Mutations in a minibinder against a PadR family transcriptional regulator

The target is a PadR family transcriptional regulator from Actinomycetes.

Target sequence: MRAALGILVLRALEAGPSYGYAIISDLAAHGLGTVKGGTLYPLLTRYERAGYVTAEWRAGDGGPGRKYFSLTESGREALERLRGSWRLFASNADDYLTGTAGKDLG

Starting binder: SRKRRRIIRRFRRILKESRGMSLSAAIREAYLRLKDSGAEDIVDEAADAVAEKSSFDSAEDELDDLL

Folding the sequences together gives this model.
Amino acid sequence: MRAALGILVLRALEAGPSYGYAIISDLAAHGLGTVKGGTLYPLLTRYERAGYVTAEWRAGDGGPGRKYFSLTESGREALERLRGSWRLFASNADDYLTGTAGKDLG
Amino acid sequence: SRKRRRIIRRFRRILKESRGMSLSAAIREAYLRLKDSGAEDIVDEAADAVAEKSSFDSAEDELDDLL
């Protein structure tokens, strides 16, 4: 799961702007594990510095504001590349683990 | 860590000093004072943790839970 966390965080932002605890909740709801804030927030900071996400403080209507993260164009391109690499890896790993690669080549 | 505890305690202190203003203004003030401290990730986590709280007491309690 940790090897995929960076991809999953970008995917969580594909649907639109979100905030840290919403990302954590979304991953848990999809059975992708419980991500601690101490892991997530440094990753978001790294992605902001790399230009994959931008951050904006959004004031709440009558309530406290919070920091929202959004994918940049660069972040979307990175997500597409990582998604493709993940699909190839997952397919190859499944073939290796099940031993089916020899059957299909025949 | 010592740095994490220090930053969260500073966030909490600013809220306590700011009880004369609205909670949302106090949270924004704490964020603005601390965002350039070299601990942006910790400050972001603290601000997000208290973003849905409705009272200073509950926000300060949530920060204590992060310690």

All structures and outcomes here are computed predictions, and none has been measured in a laboratory.

Round 1. The starting binder, as the first baseline, receives Y31T and E52Y. Tyr31, in helix 2, rests against target Trp57, and Glu52, in helix 3, forms a salt bridge with target Arg66. Computed binding goes down, and the mutations are dropped. The model cannot place this variant reliably, so its contacts are unknown. Losing either the aromatic ring or the charge pair could be responsible.

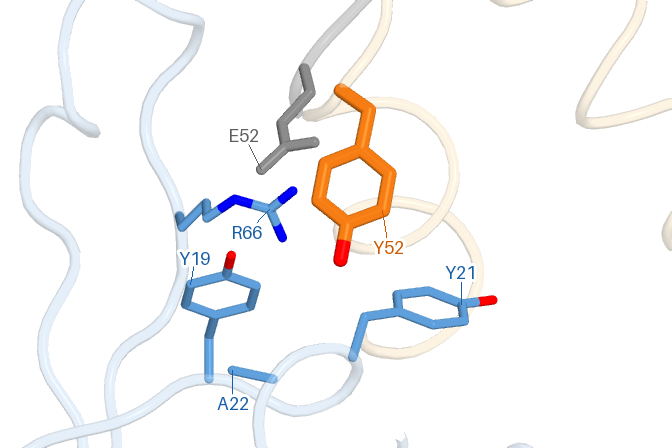
E52Y beside target Tyr19, Tyr21 and Arg66, with the old side chain in gray, the new one in orange and target residues in blue. These views use one predicted model apiece and draw its polar contacts as dashes; the text follows the consensus of the predictions, so the two can differ.

Round 2. Y31M replaces the ring next to target Trp57, while E45K reverses the charge of a helix 3 residue lying against target Gly37 and Tyr41. The variant is far less likely to bind, by the model, and has no dependable pose. Lysine may be unwelcome on an acidic helix that faces target Arg66 and Lys67, although methionine may share the blame.

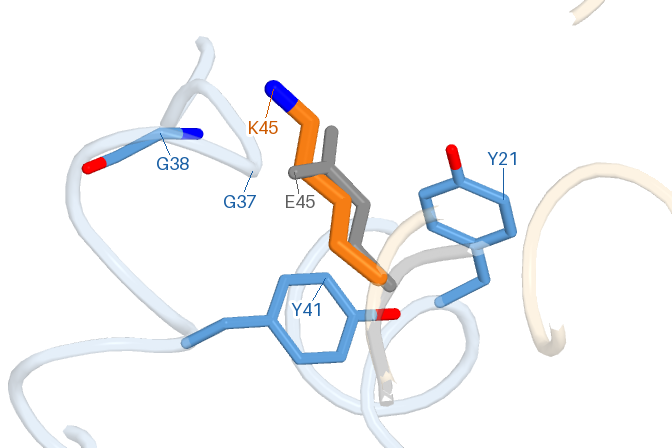
E45K with target Tyr21, Gly37, Gly38 and Tyr41.

Round 3. Y31M, at the contact with target Trp57, is now paired with A51Y, which enlarges a helix 3 alanine touching target Arg66. The pair is predicted to weaken binding, and the complex becomes uncertain. Tyrosine may be too bulky for position 51. Each variant lacking Tyr31 has fared worse, which suggests that its ring matters, but none changes it alone.

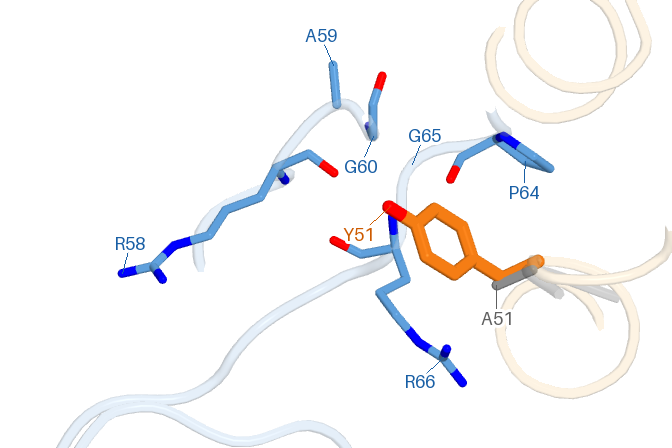
A51Y, overlaid on the baseline pose, near target Pro64, Gly65 and Arg66.

Round 4. Helix 3 takes E45K, D48F and A51Q. Glu45 touches target Gly37 and Tyr41, and Ala51 touches target Arg66. Asp48 nestles against target Tyr21 and Tyr41, hydrogen-bonds to Tyr41 and the backbone of Gly20 and Tyr21, and pairs with Arg66. Computed binding falls steeply, leaving no trustworthy arrangement. Phenylalanine can reproduce none of the carboxylate's polar bonds, a plausible cause alongside the other mutations.

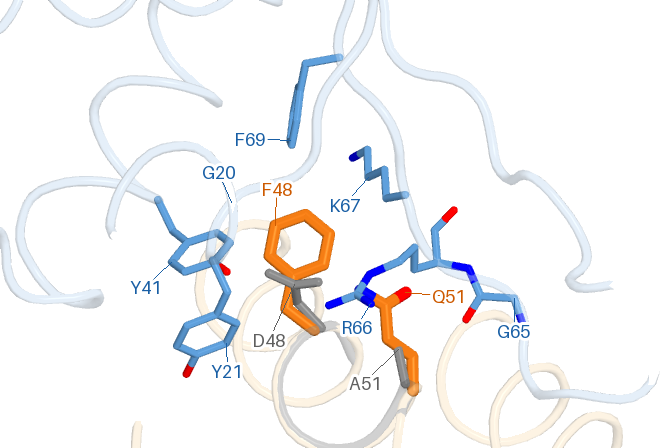
D48F and A51Q, overlaid on the baseline pose, among target Tyr21, Tyr41 and Arg66.

Round 5. I27W enlarges a helix 2 residue that sits against target Trp57 and Pro64, and D48V replaces the aspartate bonded to the target backbone at Gly20 and Tyr21. This design is predicted to bind much more weakly, and its placement is unresolved. Valine probably leaves those backbone groups without a partner, while tryptophan may overfill the space that isoleucine occupies.

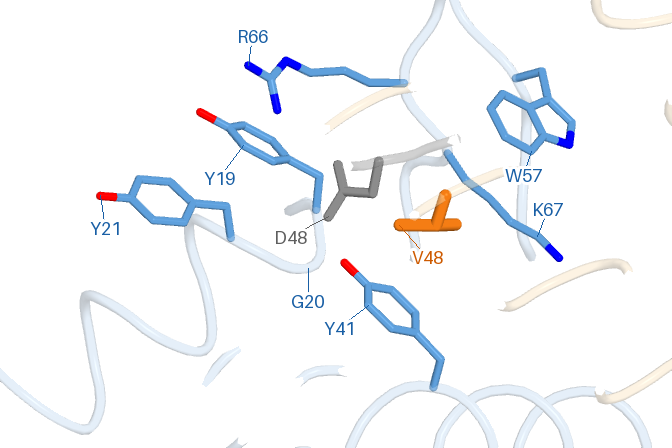
D48V with target Gly20, Tyr21, Tyr41 and Arg66.

Round 6. E45I and D48W make hydrophobic residues of two helix 3 acids that both lie against target Tyr41. The mutations are expected to hurt badly, and the model settles on no clear complex. Despite its tyrosines, this part of the target seems to need hydrogen-bond acceptors and negative charge more than extra nonpolar surface.

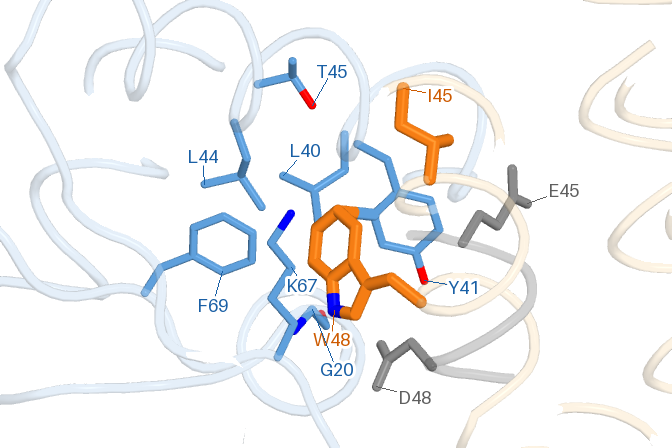
D48W and E45I near target Gly20, Tyr41, Lys67 and Phe69.

Round 7. The mutations are R28Y in helix 2 and D44N and A49L in helix 3. Arg28 only grazes target Trp57, Asp44 touches target Tyr41 and forms a salt bridge with Lys67, and Ala49 meets target Tyr21. By the model, the variant is less likely to bind. Its pose is too uncertain to read, but losing the charge opposite target Lys67 is one reasonable explanation.

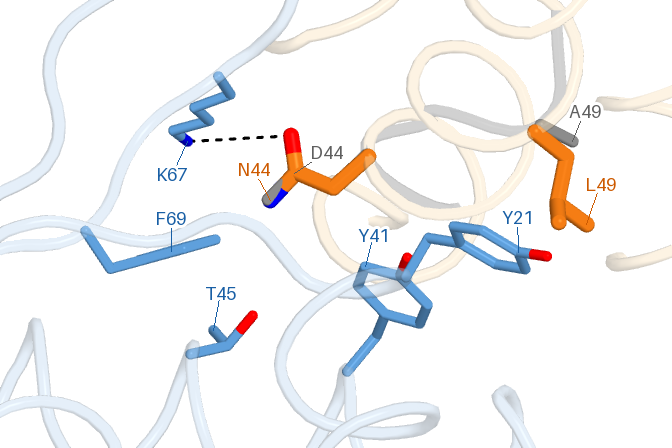
D44N and A49L with target Tyr21, Tyr41 and Lys67.

Round 8. A49I adds bulk against target Tyr21, and E52D shortens the acid that lies along target Arg66 and pairs with it. Computed binding is essentially unchanged, so the starting design remains the baseline. Ile49 still touches target Tyr21, and Asp52 keeps the salt bridge while losing the close packing. Position 49 apparently has room to spare, and the length of the acid at 52 seems to matter little.

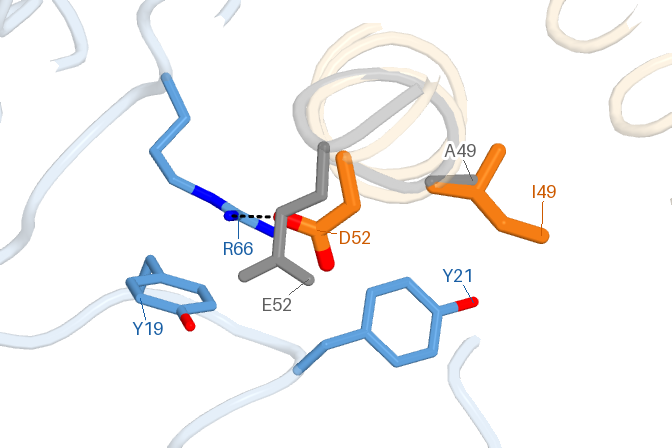
E52D and A49I beside target Tyr19, Tyr21 and Arg66.

Round 9. E40Y changes a helix 3 residue that brushes target Thr45 and Arg49, and D48N neutralizes the aspartate held by target Gly20, Tyr21, Tyr41 and Arg66. Together they are predicted to weaken binding greatly, and no reliable pose emerges. Asparagine is close to aspartate in size, so the result hints that the carboxylate itself is needed, though E40Y may also contribute.

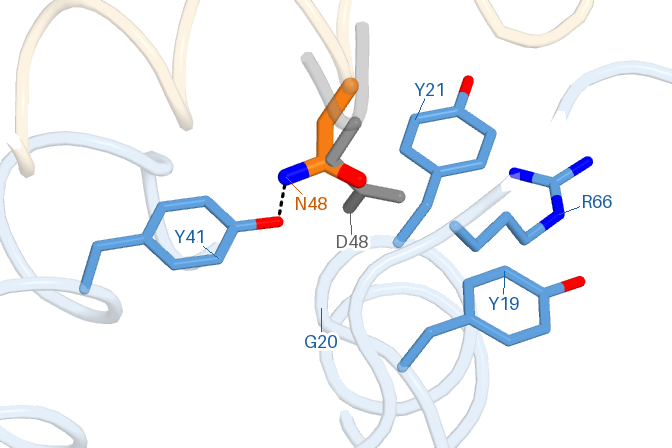
D48N among target Gly20, Tyr21, Tyr41 and Arg66.

Round 10. A47S adds a hydroxyl to a helix 3 residue touching target Trp57. With it come K16R in helix 1 and D57E in helix 4, at positions with no lasting target contact. Computed binding goes up, and all three mutations enter the baseline. Ser47 touches target Trp57 as alanine did, while binder Arg16 and Glu57 stay out of the interface. The contacts do not explain the gain.

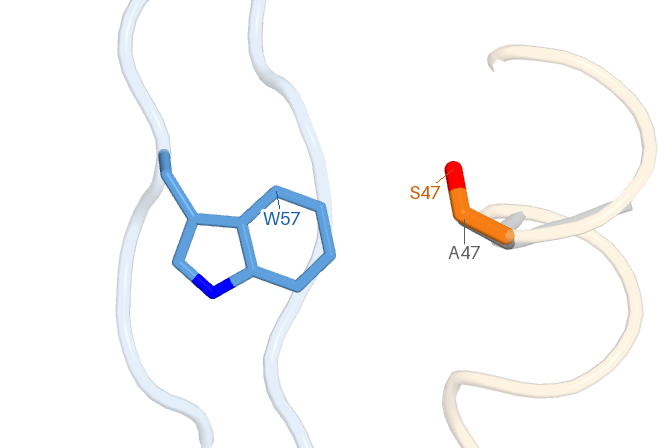
A47S next to target Trp57.

Round 11. The new baseline receives S24L, D48M and A51M. Ser24, in helix 2, touches target Pro64 and hydrogen-bonds to the Gly63 backbone. Asp48 holds its polar network around target Tyr21 and Tyr41, and Ala51 meets target Arg66. The variant is predicted to bind far more weakly and cannot be placed with confidence. Lost hydrogen bonds and crowding of the target loop are both plausible causes. Every replacement of Asp48, whether aromatic, aliphatic or polar, has accompanied a large loss.

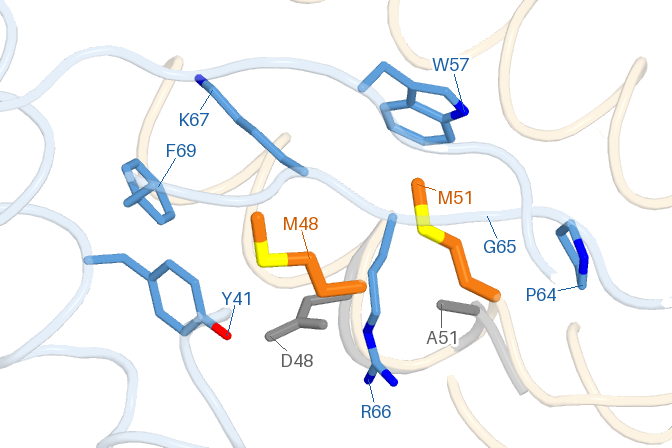
D48M and A51M, overlaid on the baseline pose, near target Tyr41, Gly65, Arg66 and Lys67.

Round 12. E52Q neutralizes a salt-bridge partner of target Arg66, and E62Q neutralizes a helix 4 residue with no persistent target contact. Computed binding stays about level, and neither mutation is kept. Gln52 only skims target Tyr19 and Arg66, Gln62 makes no regular contact, and binder Leu23 loses its contact with target Pro64. The salt bridge from position 52 appears dispensable, unless E62Q offsets its loss.

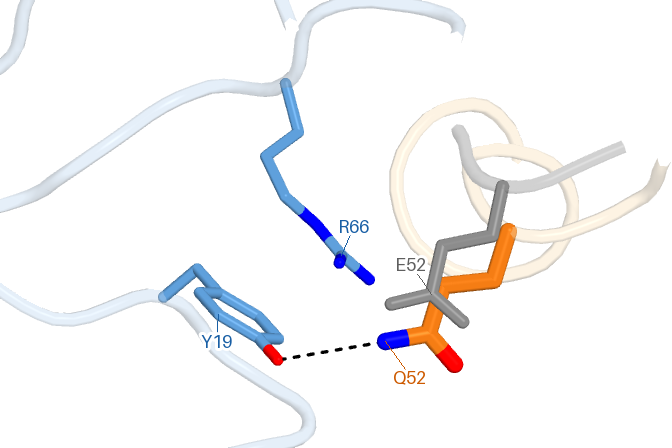
E52Q with target Tyr19 and Arg66.

Round 13. V50A trims a helix 3 valine that lightly touches target Pro64, and E62Q again changes the helix 4 glutamate outside the interface. The pair is predicted to strengthen binding greatly and is carried forward. Ala50 makes no steady target contact, and Gln62 just reaches target Tyr21. Elsewhere, Ser24 gains a hydrogen bond to the backbone of target Gly65, and Glu40 gains a salt bridge with target Arg49. The backbone hydrogen bond to target Arg66 passes from Asp48 to Ala51, and Ser47 leaves target Trp57. A smaller residue at 50 may let the helices settle differently on the target, but neither mutation is tested alone.

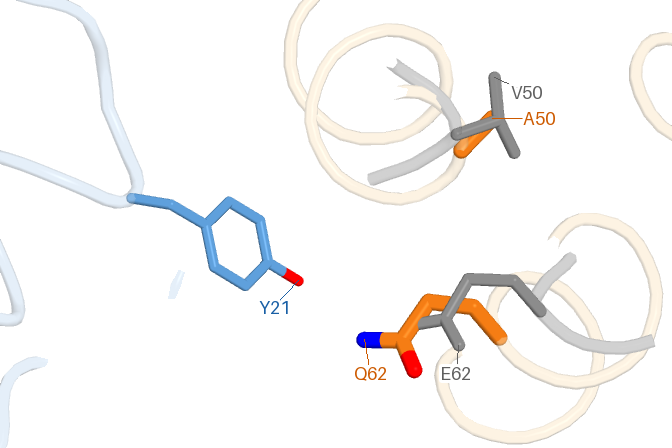
E62Q and V50A, shown with target Tyr21.

Round 14. R16K restores the original lysine at a helix 1 position outside the interface, and R28L replaces an arginine that now lies against target Trp57. The mutations are expected to hurt, so the baseline stands. Leu28 still touches target Trp57, Ser47 regains its contact with that ring, and Lys16 remains unengaged. Arginine may offer the indole a cation–π interaction that leucine cannot, although the contacts give no clear cause and R16K could matter too.

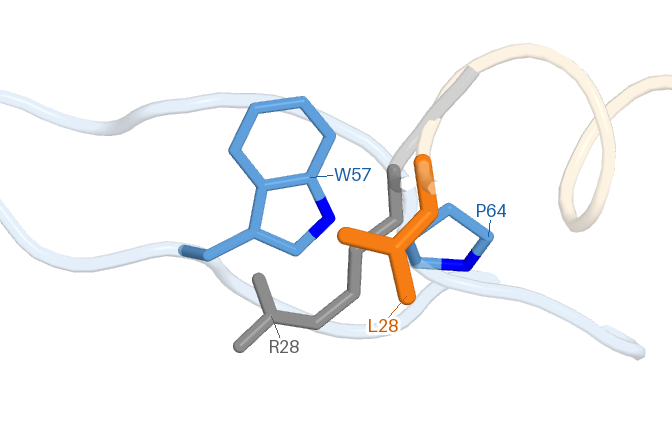
R28L beside target Trp57 and Pro64.

Round 15. R28K, E45Q and E52L are made together. Arg28 touches target Trp57, Glu45 touches target Gly37 and Tyr41, and Glu52 lies against target Tyr21 while pairing with Arg66. Computed binding drops sharply, and the model finds no convincing pose. Since the charge at 52 was removed without evident cost in round 12, the cause may be the loss of two acids at once, leucine's nonpolar character, or the change at 28 or 45 itself.

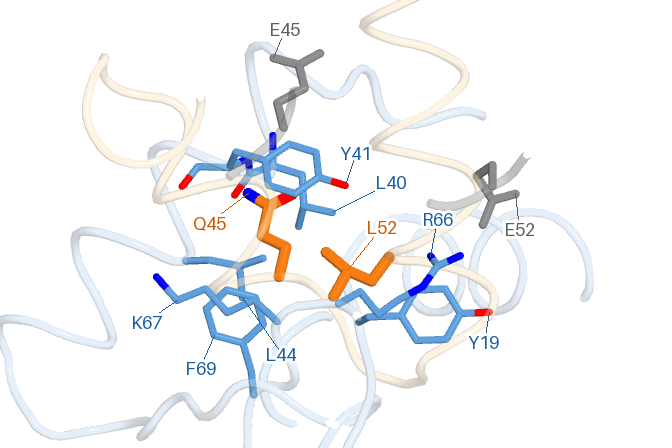
E52L and E45Q, overlaid on the baseline pose, with target Tyr19, Tyr41, Arg66 and Lys67.

Round 16. A51E replaces the alanine that touches target Arg66 and bonds to it through the binder backbone. L66Y changes a helix 4 leucine in glancing contact with target Tyr21. The model rates this variant much less likely to bind and leaves its position uncertain. Although an acid might seem to suit the nearby arginine, every larger residue tried at 51 accompanies a loss. This suggests a tight space, with the caveat that other mutations are always present.

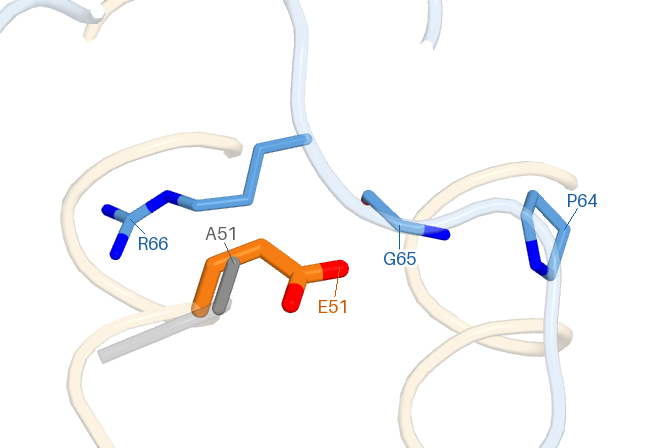
A51E near target Pro64, Gly65 and Arg66.

The best design is that of round 13, which carries K16R, A47S, V50A, D57E and E62Q and is predicted to bind far more tightly than the starting binder.

Final binder: SRKRRRIIRRFRRILRESRGMSLSAAIREAYLRLKDSGAEDIVDEASDAAAEKSSFESAEDQLDDLL

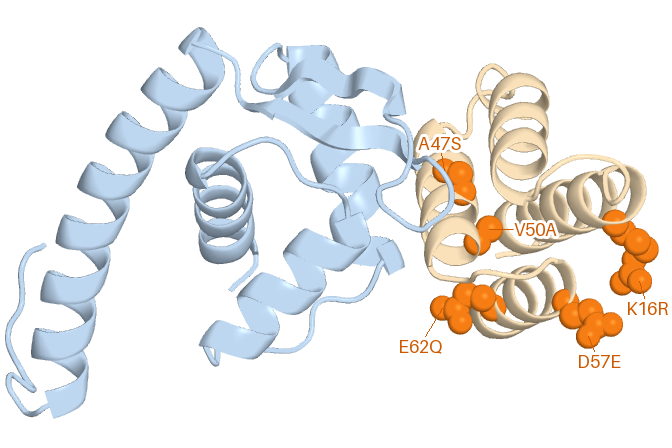
The final complex, with the target in pale blue, the binder in pale orange and side chains that differ from the start as orange spheres.

The predictions favor a binder with an acidic helix 3 centered on Asp48, whose short carboxylate meets the target backbone at Gly20 and Tyr21 as well as Tyr41 and Arg66. Around it, Glu40 pairs with target Arg49 and Lys67, Asp44 pairs with target Lys67, and Asp41 and Glu45 lie against target Tyr41. Alanine is favored at 51, close against target Arg66. Positions 49 and 52 look more forgiving, accepting isoleucine at the former and aspartate or glutamine at the latter in the combinations tried.

On helix 2, the favored design surrounds target Trp57 with aliphatic Ile27, cationic Arg28 and aromatic Tyr31. Leu23 and a small, hydrogen-bonding Ser24 meet the target loop around Pro64. The predicted gains come from combinations of modest mutations at or beyond the edge of the interface, above all Ala50 with Gln62. The predictions argue against replacing Asp48, enlarging Ala51, giving up Arg28 or Tyr31, putting lysine at 45, or removing several acids from helix 3, though each of these inferences rests on variants with more than one mutation.